The target is the quinol monooxygenase YgiN from Nannocystis. Its binding site combines an acidic helical stretch with a neighbouring nonpolar surface that extends into loops.

Target sequence: MEDRSVHVVTTLSTRPQAPEAFAGAMRELVQAGRGLPGNRRFEAYQGTSDPREFVVIEVWDSDEAADAHLSADHTEQTFAAIGPLLAVPSAIVRHVRVA

Starting design, a 93-residue minibinder: NELSEEEKKNLTEEEKKKIYLKVFRKFRLLSKKIVEEHPEKKAKILFEELMKEAYKELKKYLTDDDAEYYFNIAYNFLKRILNVRLRIKRRKQ

Computed backbone of the complex, before any changes:
């Protein structure tokens, strides 16, 4: 009965020339992530005021499901591909829902 | 084999990305092996030593500024992946 869902918020800032390539990489990551066991939600958002800013929102059934996603080969390949597009290291933070 | 400082300064952005990708992929596989082969406490120590090697390898091909940039990106991702792998391993006991 208790909701054990895991909410992951990732904030990313791209280098000035990278937003289009980054958005493309996010579409692929989202498609792959939505196919994984335990995924409830997987969405990527681009800032309207600053198009270099992105937020990725994920909801997983459990920590185990979120962990399986993060350790998957395709996810690690995505990290390799997007790294050169980032202005700074990304922030990936797990949350619990409060409202 | 190392590049001269002039060669490093003349790298294109595409060439820098290829250097990053090669180093990231190498050190991702090595860090995975560390978790597979060692208990958590030792794996954490070995990972930090491995990251010193990753930084040195980037500096062979990149200016100090570029090496620092790409190292910080790679370290952030590889450390998070390490922590996930250790958490998974803990569950399996």
């Amino acid at each position: 009965m208790e909701d054990r869902s895991v909410h992951v918020v990732t904030t990313l800032s791209t280098r000035p020339q990278a937003p289009e390539a980054f958005a493309g990489a996010m579409r692929e990551l989202v498609q792959a992530g939505r196919g994984l066991p335990g995924n409830r939600r997987f969405e990527a958002y681009q800032g309207t005021s600053d198009p270099r800013e992105f937020v990725v929102i994920e909801v997983w059934d459990s920590d185990e499901a979120a962990d399986a996603h993060l350790s998957a080969d395709h996810t690690e390949q995505t990290f390799a591909a997007i790294g050169p597009l980032l202005a700074v290291p990304s922030a990936i933070v797990r949350h619990v829902r409060v409202a | 084999n190392e590049l001269s400082e002039e060669e490093k300064k003349n790298l294109t952005e595409e060439e820098k990305k290829k250097i990053y990708l090669k180093v990231f992929r190498k050190f991702r596989l090595l860090s995975k092996k560390i978790v597979e082969e060692h208990p958590e406490k030792k794996a954490k120590i070995l990972f930090e030593e491995l990251m010193k090697e990753a930084y040195k390898e980037l500096k062979k091909y990149l200016t100090d500024d570029d090496a620092e940039y790409y190292f910080n990106i790679a370290y952030n991702f590889l450390k998070r992946i390490l922590n996930v792998r250790l958490r998974i391993k803990r569950r399996k006991q």

All structures here are computed, and each outcome is a judgement of the modelled interface rather than a measurement.

The starting binder meets the target through helices 2 and 4. Helix 2 lies against target A80, G83 and P84 and forms salt bridges with R15, D73 and E76. Helix 4 runs from the target loop around P89, past F79 and L70, to the acidic E64 and D67. Each candidate is made from, and compared with, the best design so far, called the parent.

## Candidate 1: R91I

Binder R91, near the end of helix 4, forms salt bridges with target E64 and D67. What does R91I do?

Prediction: The candidate is expected to be a much weaker binder, and the edit is dropped. No reliable placement on the target emerges, so new contacts cannot be assigned. A short nonpolar side chain probably cannot replace arginine's polar interactions with these acids.

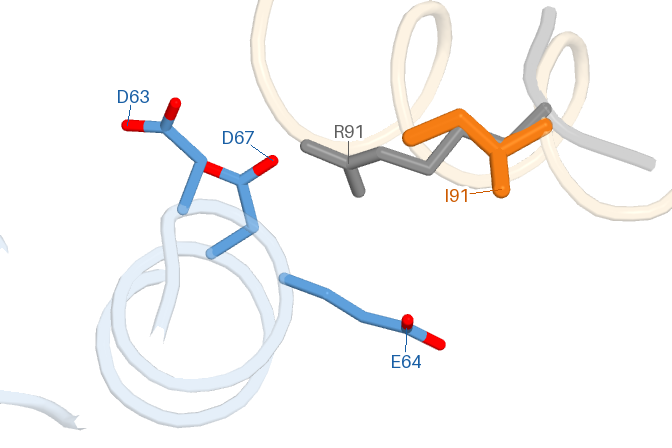
R91I, with the old side chain in gray, the new one in orange and target D63, E64 and D67 in blue. In every panel, a dashed line is a polar contact in that particular model; the discussion ignores those that don't recur across predictions.

## Candidate 2: I81K

On helix 4, binder I81 rests against target E76 and F79. How does I81K fare?

Prediction: It comes out far behind, and the parent stays. The modelled complex is too uncertain to interpret. Although lysine could in principle pair with E76, burying its charge beside the F79 ring may be costly.

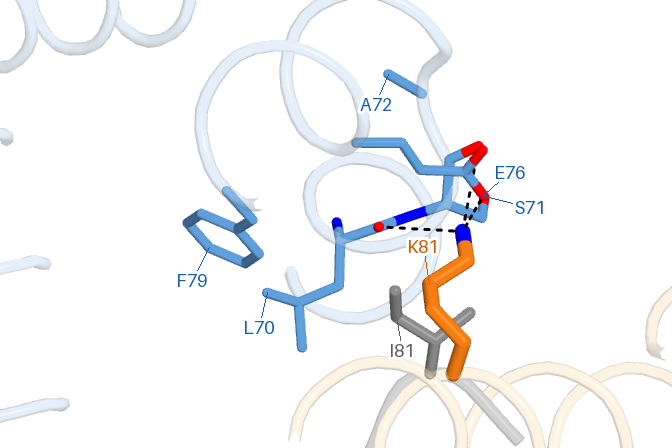
I81K with target L70, S71, E76 and F79.

## Candidate 3: I73L

Binder I73 on helix 4 fits against target G83, V88 and P89. Does the change of shape in I73L matter?

Prediction: Predicted binding is reduced, so isoleucine stays. Leucine keeps G83 but loses V88 and P89, while binder Y20 loses its packing against target A80. Isoleucine branches closer to the backbone, which seems to suit this surface better.

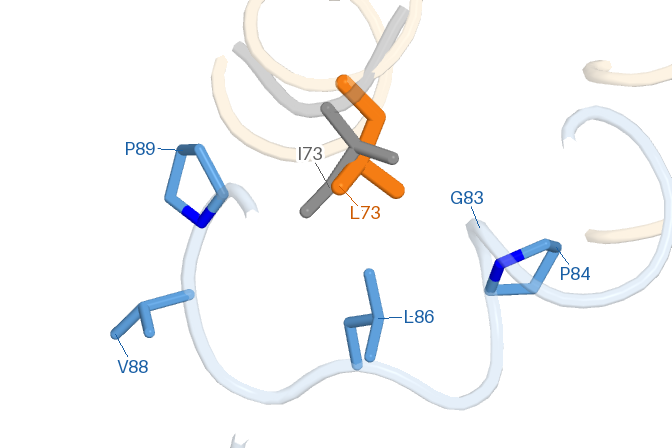
I73L with target G83, P84, L86, V88 and P89.

## Candidate 4: R87W

Binder R87 on helix 4 forms a salt bridge with target D67 but also lies near the like-charged target R94. What follows from R87W?

Prediction: The modelled interface deteriorates sharply, and the edit is set aside. The binder shifts, with tryptophan lying against target V6 and V96. Helix 2 gains contacts with target E76 but loses those with R15 and P84. The arginine may help hold the binder in register, though tryptophan's bulk could also drive the shift.

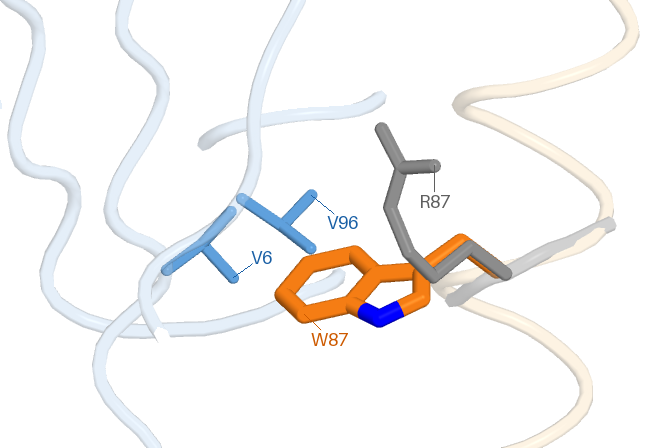
R87W with target V6 and V96, the old binder overlaid on the new pose.

## Candidate 5: I81L

I81L rearranges the nonpolar binder side chain that touches target E76 and F79. How does the interface respond?

Prediction: Predicted binding is essentially unchanged, and the parent is retained. Leucine touches E76 but no longer F79. Elsewhere, binder Y69 and I73 pack against target L86, and binder R80 gains a hydrogen bond to the backbone of target I92. These gains may offset the loss.

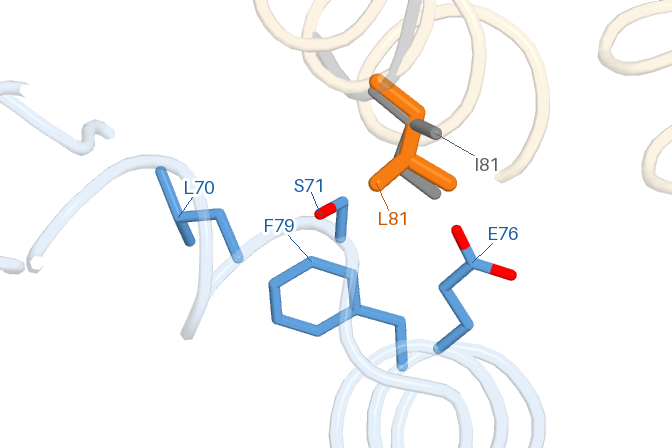
I81L with target L70, S71, E76 and F79.

## Candidate 6: K9E

Binder K9 sits on helix 1 and has no lasting contact with the target. What does the charge reversal K9E do?

Prediction: The candidate comes out level in the prediction and is not carried forward. Glutamate makes no lasting contact either, so the position is probably too remote for its charge to matter.

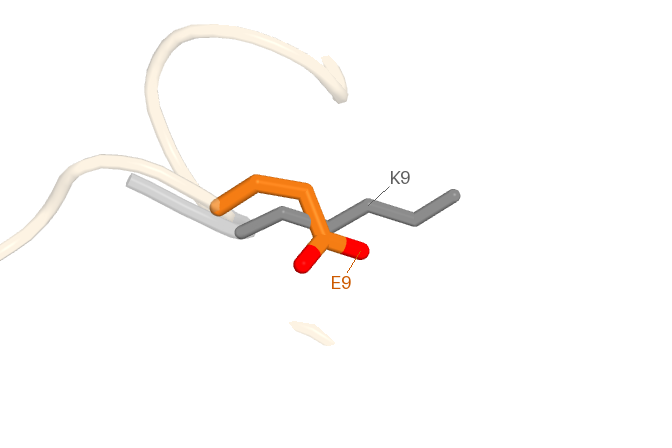
K9E, with no target residue near enough to be drawn.

## Candidate 7: R91K

R91K keeps a positive charge where the binder's arginine pairs with target E64 and D67. How does lysine compare?

Prediction: This candidate is expected to be a weaker binder, so arginine remains. Lysine preserves the packing and salt bridge with E64 but loses D67. Its compact amino group probably cannot span these acids as arginine's broad guanidinium group does.

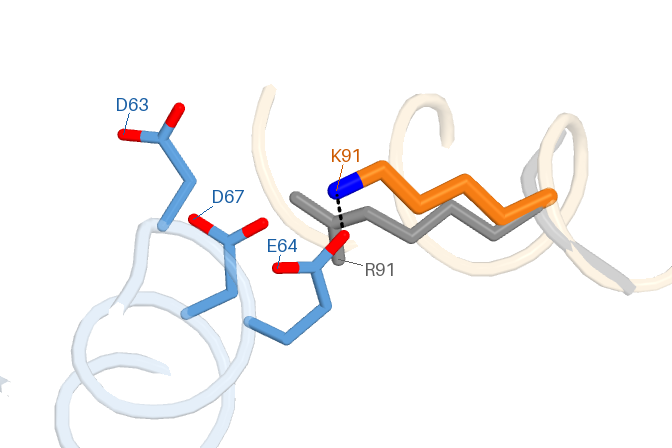
R91K with target D63, E64 and D67.

## Candidate 8: R85N

Binder R85 on helix 4 makes a salt bridge with target E76. What is the effect of R85N?

Prediction: The modelled interface is about as good as before, and the parent stays. Asparagine gives up the salt bridge and only grazes target S71. That bridge may be dispensable because binder R28 also pairs with E76.

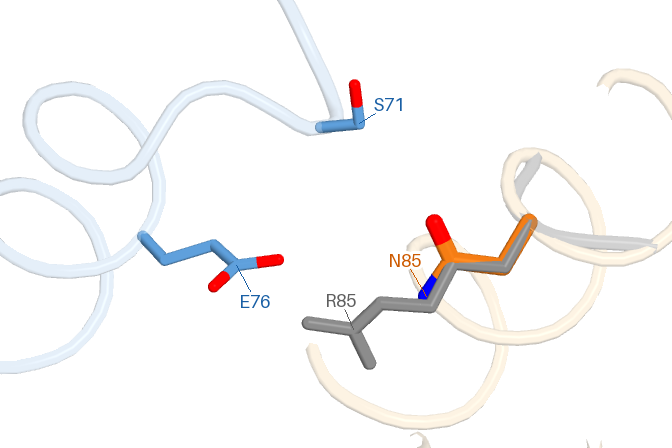
R85N with target S71 and E76.

## Candidate 9: R91H

R91H puts a small polar ring in place of the binder arginine that bridges target E64 and D67. Where does this candidate land?

Prediction: Predicted binding is greatly reduced, and the edit is discarded. Histidine merely brushes E64. Shorter than arginine and usually neutral, it probably lacks the reach to engage D67.

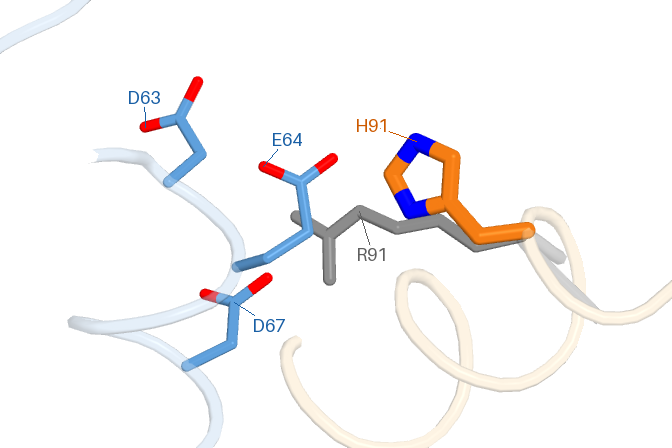
R91H with target D63, E64 and D67.

## Candidate 10: R80F

Binder R80 on helix 4 hydrogen-bonds to the backbone of target S90 and leans on I92. What happens with R80F?

Prediction: The candidate is expected to be a much stronger binder and becomes the parent. Phenylalanine loses the hydrogen bond but nestles against target L70, F79 and I92. This hydrophobic patch probably suits a nonpolar side chain far better than a charged one. Elsewhere, binder Y69 packs against target L86, binder N76 hydrogen-bonds to the target S90 backbone, and binder R87 gains a salt bridge with target D63.

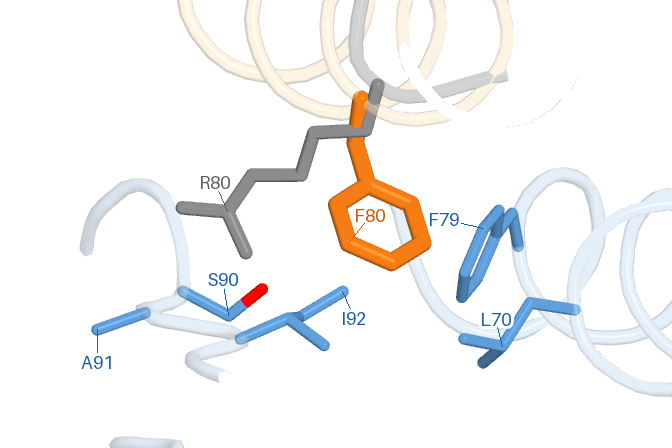
R80F with target L70, F79, S90 and I92.

## Candidate 11: R91Y

In the new parent, binder R91 still pairs with target E64 and D67. How does R91Y fare?

Prediction: Predicted binding holds roughly steady, and the edit is not adopted. Tyrosine lies along target D63, E64 and D67 and hydrogen-bonds to D67, while contacts around target A80, G83 and P84 rearrange and the salt bridge to target R15 is lost. Isoleucine, lysine and histidine were tried on an earlier parent, but together the results suggest that reaching D67 with a polar group matters more than charge alone.

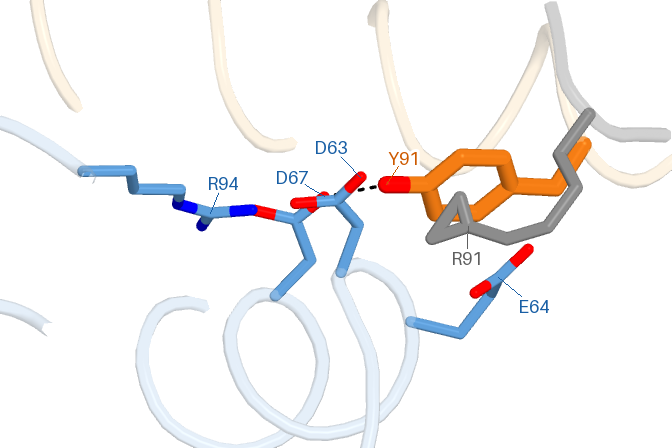
R91Y with target D63, E64, D67 and R94.

## Candidate 12: I81H

Binder I81, now next to the binder's F80, still contacts target E76 and F79. What does I81H bring?

Prediction: The modelled interface improves, making R80F+I81H the parent. Histidine touches the same residues, so its partners alone do not explain the gain. A mostly neutral polar ring may suit the boundary between an acid and an aromatic group without the cost of lysine's charge.

Elsewhere, binder Y20 and Y69 gain hydrogen bonds to the target's A80 backbone and R15, respectively, and binder F77 meets target G83. Binder E13, K17 and Y20 lose their respective contacts with target R15, P84 and G83.

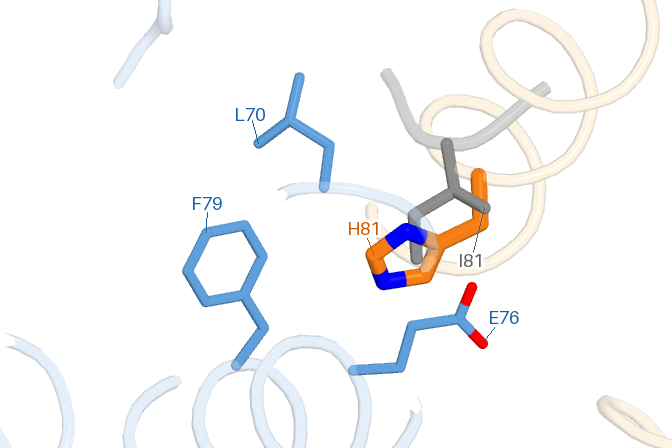
I81H with target L70, E76 and F79.

## Candidate 13: R28Q

From helix 2, binder R28 forms salt bridges with target D73 and E76. What does removing its charge with R28Q do?

Prediction: The candidate is expected to bind about as well as the parent, which is kept. Glutamine packs against E76 and hydrogen-bonds to it, while binder K32 picks up a salt bridge with target D73. These replacements plausibly cover for the arginine.

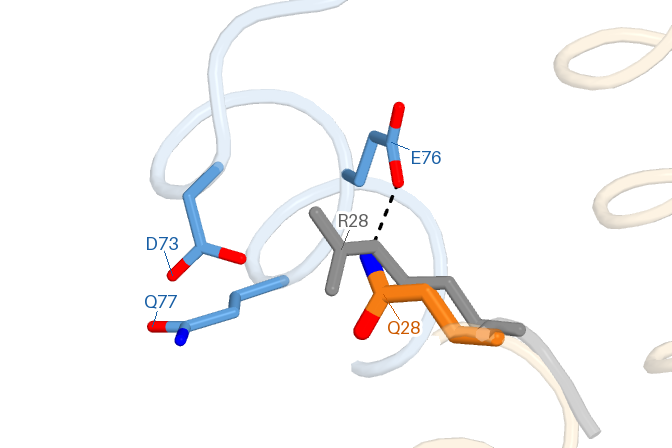
R28Q with target D73, E76 and Q77.

## Candidate 14: F80I

In the current parent, binder F80 sits against target L70 and I92. How does the smaller side chain of F80I compare?

Prediction: It comes out about even in the prediction, so phenylalanine stays. Isoleucine keeps only I92. Elsewhere, the binder gains contacts with target R15 and P84 and loses some with A80 and D73. The earlier benefit of R80F may therefore owe more to replacing a charge with a nonpolar group than to the ring itself.

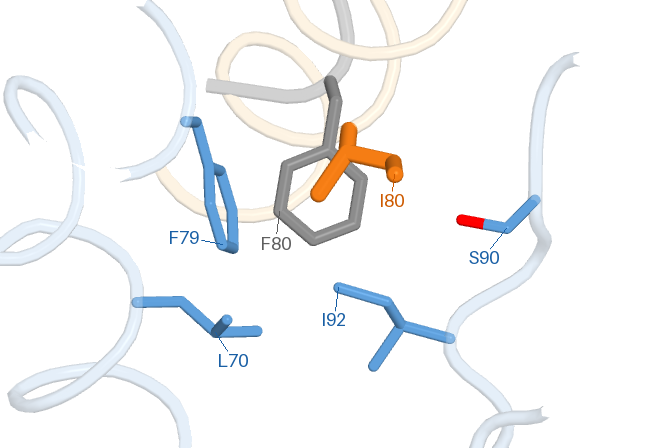
F80I with target L70, F79, S90 and I92.

## Candidate 15: L30K

Binder L30 belongs to helix 2 but makes no consistent contact with the target. Does adding a charge through L30K matter?

Prediction: Predicted binding is effectively unchanged, and the edit is left behind. Lysine also finds no consistent partner on the target, which probably explains the result.

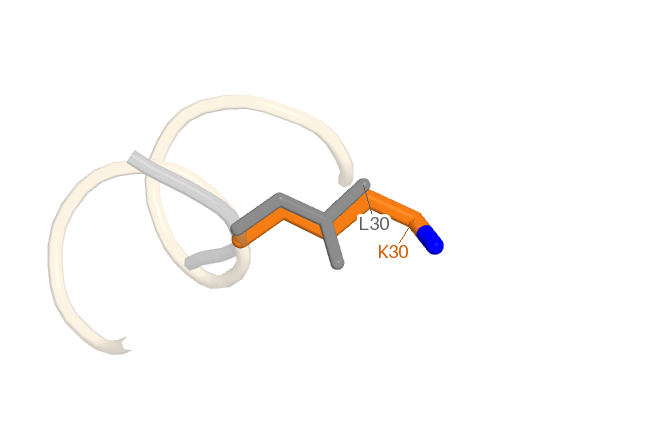
L30K, with no target residue close enough to show.

## Candidate 16: F77I

Binder F77 on helix 4 presses against target F79 and G83. What comes of F77I?

Prediction: The candidate comes out ahead in the prediction, and the edit is kept. Isoleucine holds on to F79 and loses G83, while binder F80 regains contact with target F79. The smaller side chain may leave room for F80, a helical turn away, to settle onto the hydrophobic patch.

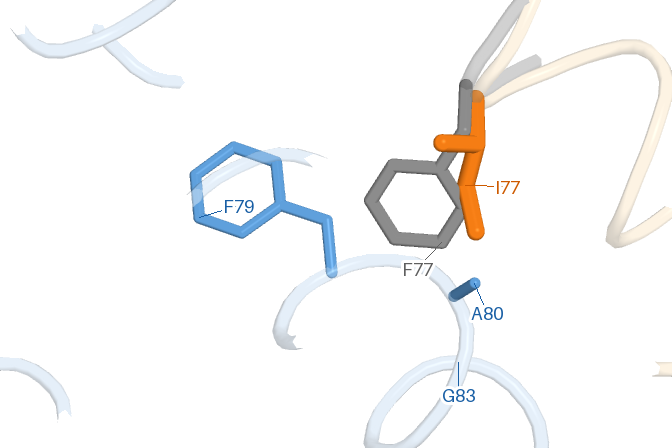
F77I with target F79, A80 and G83.

## The resulting design

The best design overall carries F77I+R80F+I81H. Its interface is predicted with confidence, and it is expected to be a much stronger binder than the start.

Final sequence: NELSEEEKKNLTEEEKKKIYLKVFRKFRLLSKKIVEEHPEKKAKILFEELMKEAYKELKKYLTDDDAEYYFNIAYNILKFHLNVRLRIKRRKQ

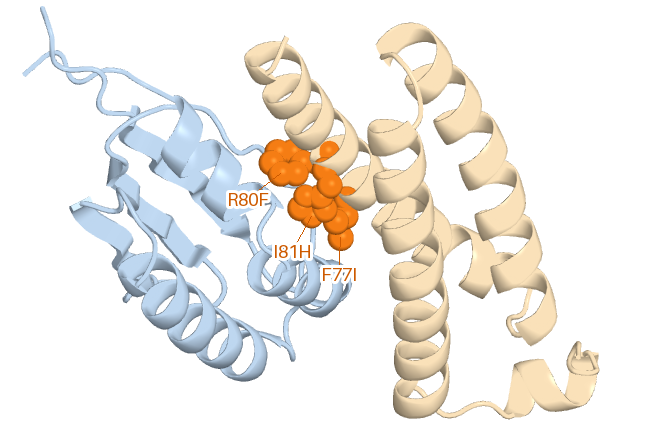
The whole final complex, with the target in pale blue, the binder in pale orange and the side chains of F77I+R80F+I81H as orange spheres.

## What this target wants

The predictions favor a nonpolar centre on binder helix 4, facing target L70, F79 and I92. Binder position 80 gives the largest gain, with phenylalanine far ahead of arginine and isoleucine about as good as phenylalanine. Isoleucine is preferred over phenylalanine at 77 and over leucine at 73. At 81, between target E76 and F79, the predictions favor histidine and strongly disfavor lysine.

At the acidic end of the site, they favor long side chains whose polar tips reach target D67: arginine at binder position 87, and arginine or tyrosine at 91. They argue against tryptophan at 87 and against isoleucine, histidine or, less severely, lysine at 91.

Binder Y20, L21 and F24 cover target A80 in the model, though no candidate tests them. The salt bridges of binder R28 and R85 each appear replaceable when edited singly, and the edits at positions 9 and 30, which lack target partners, leave predicted binding about the same.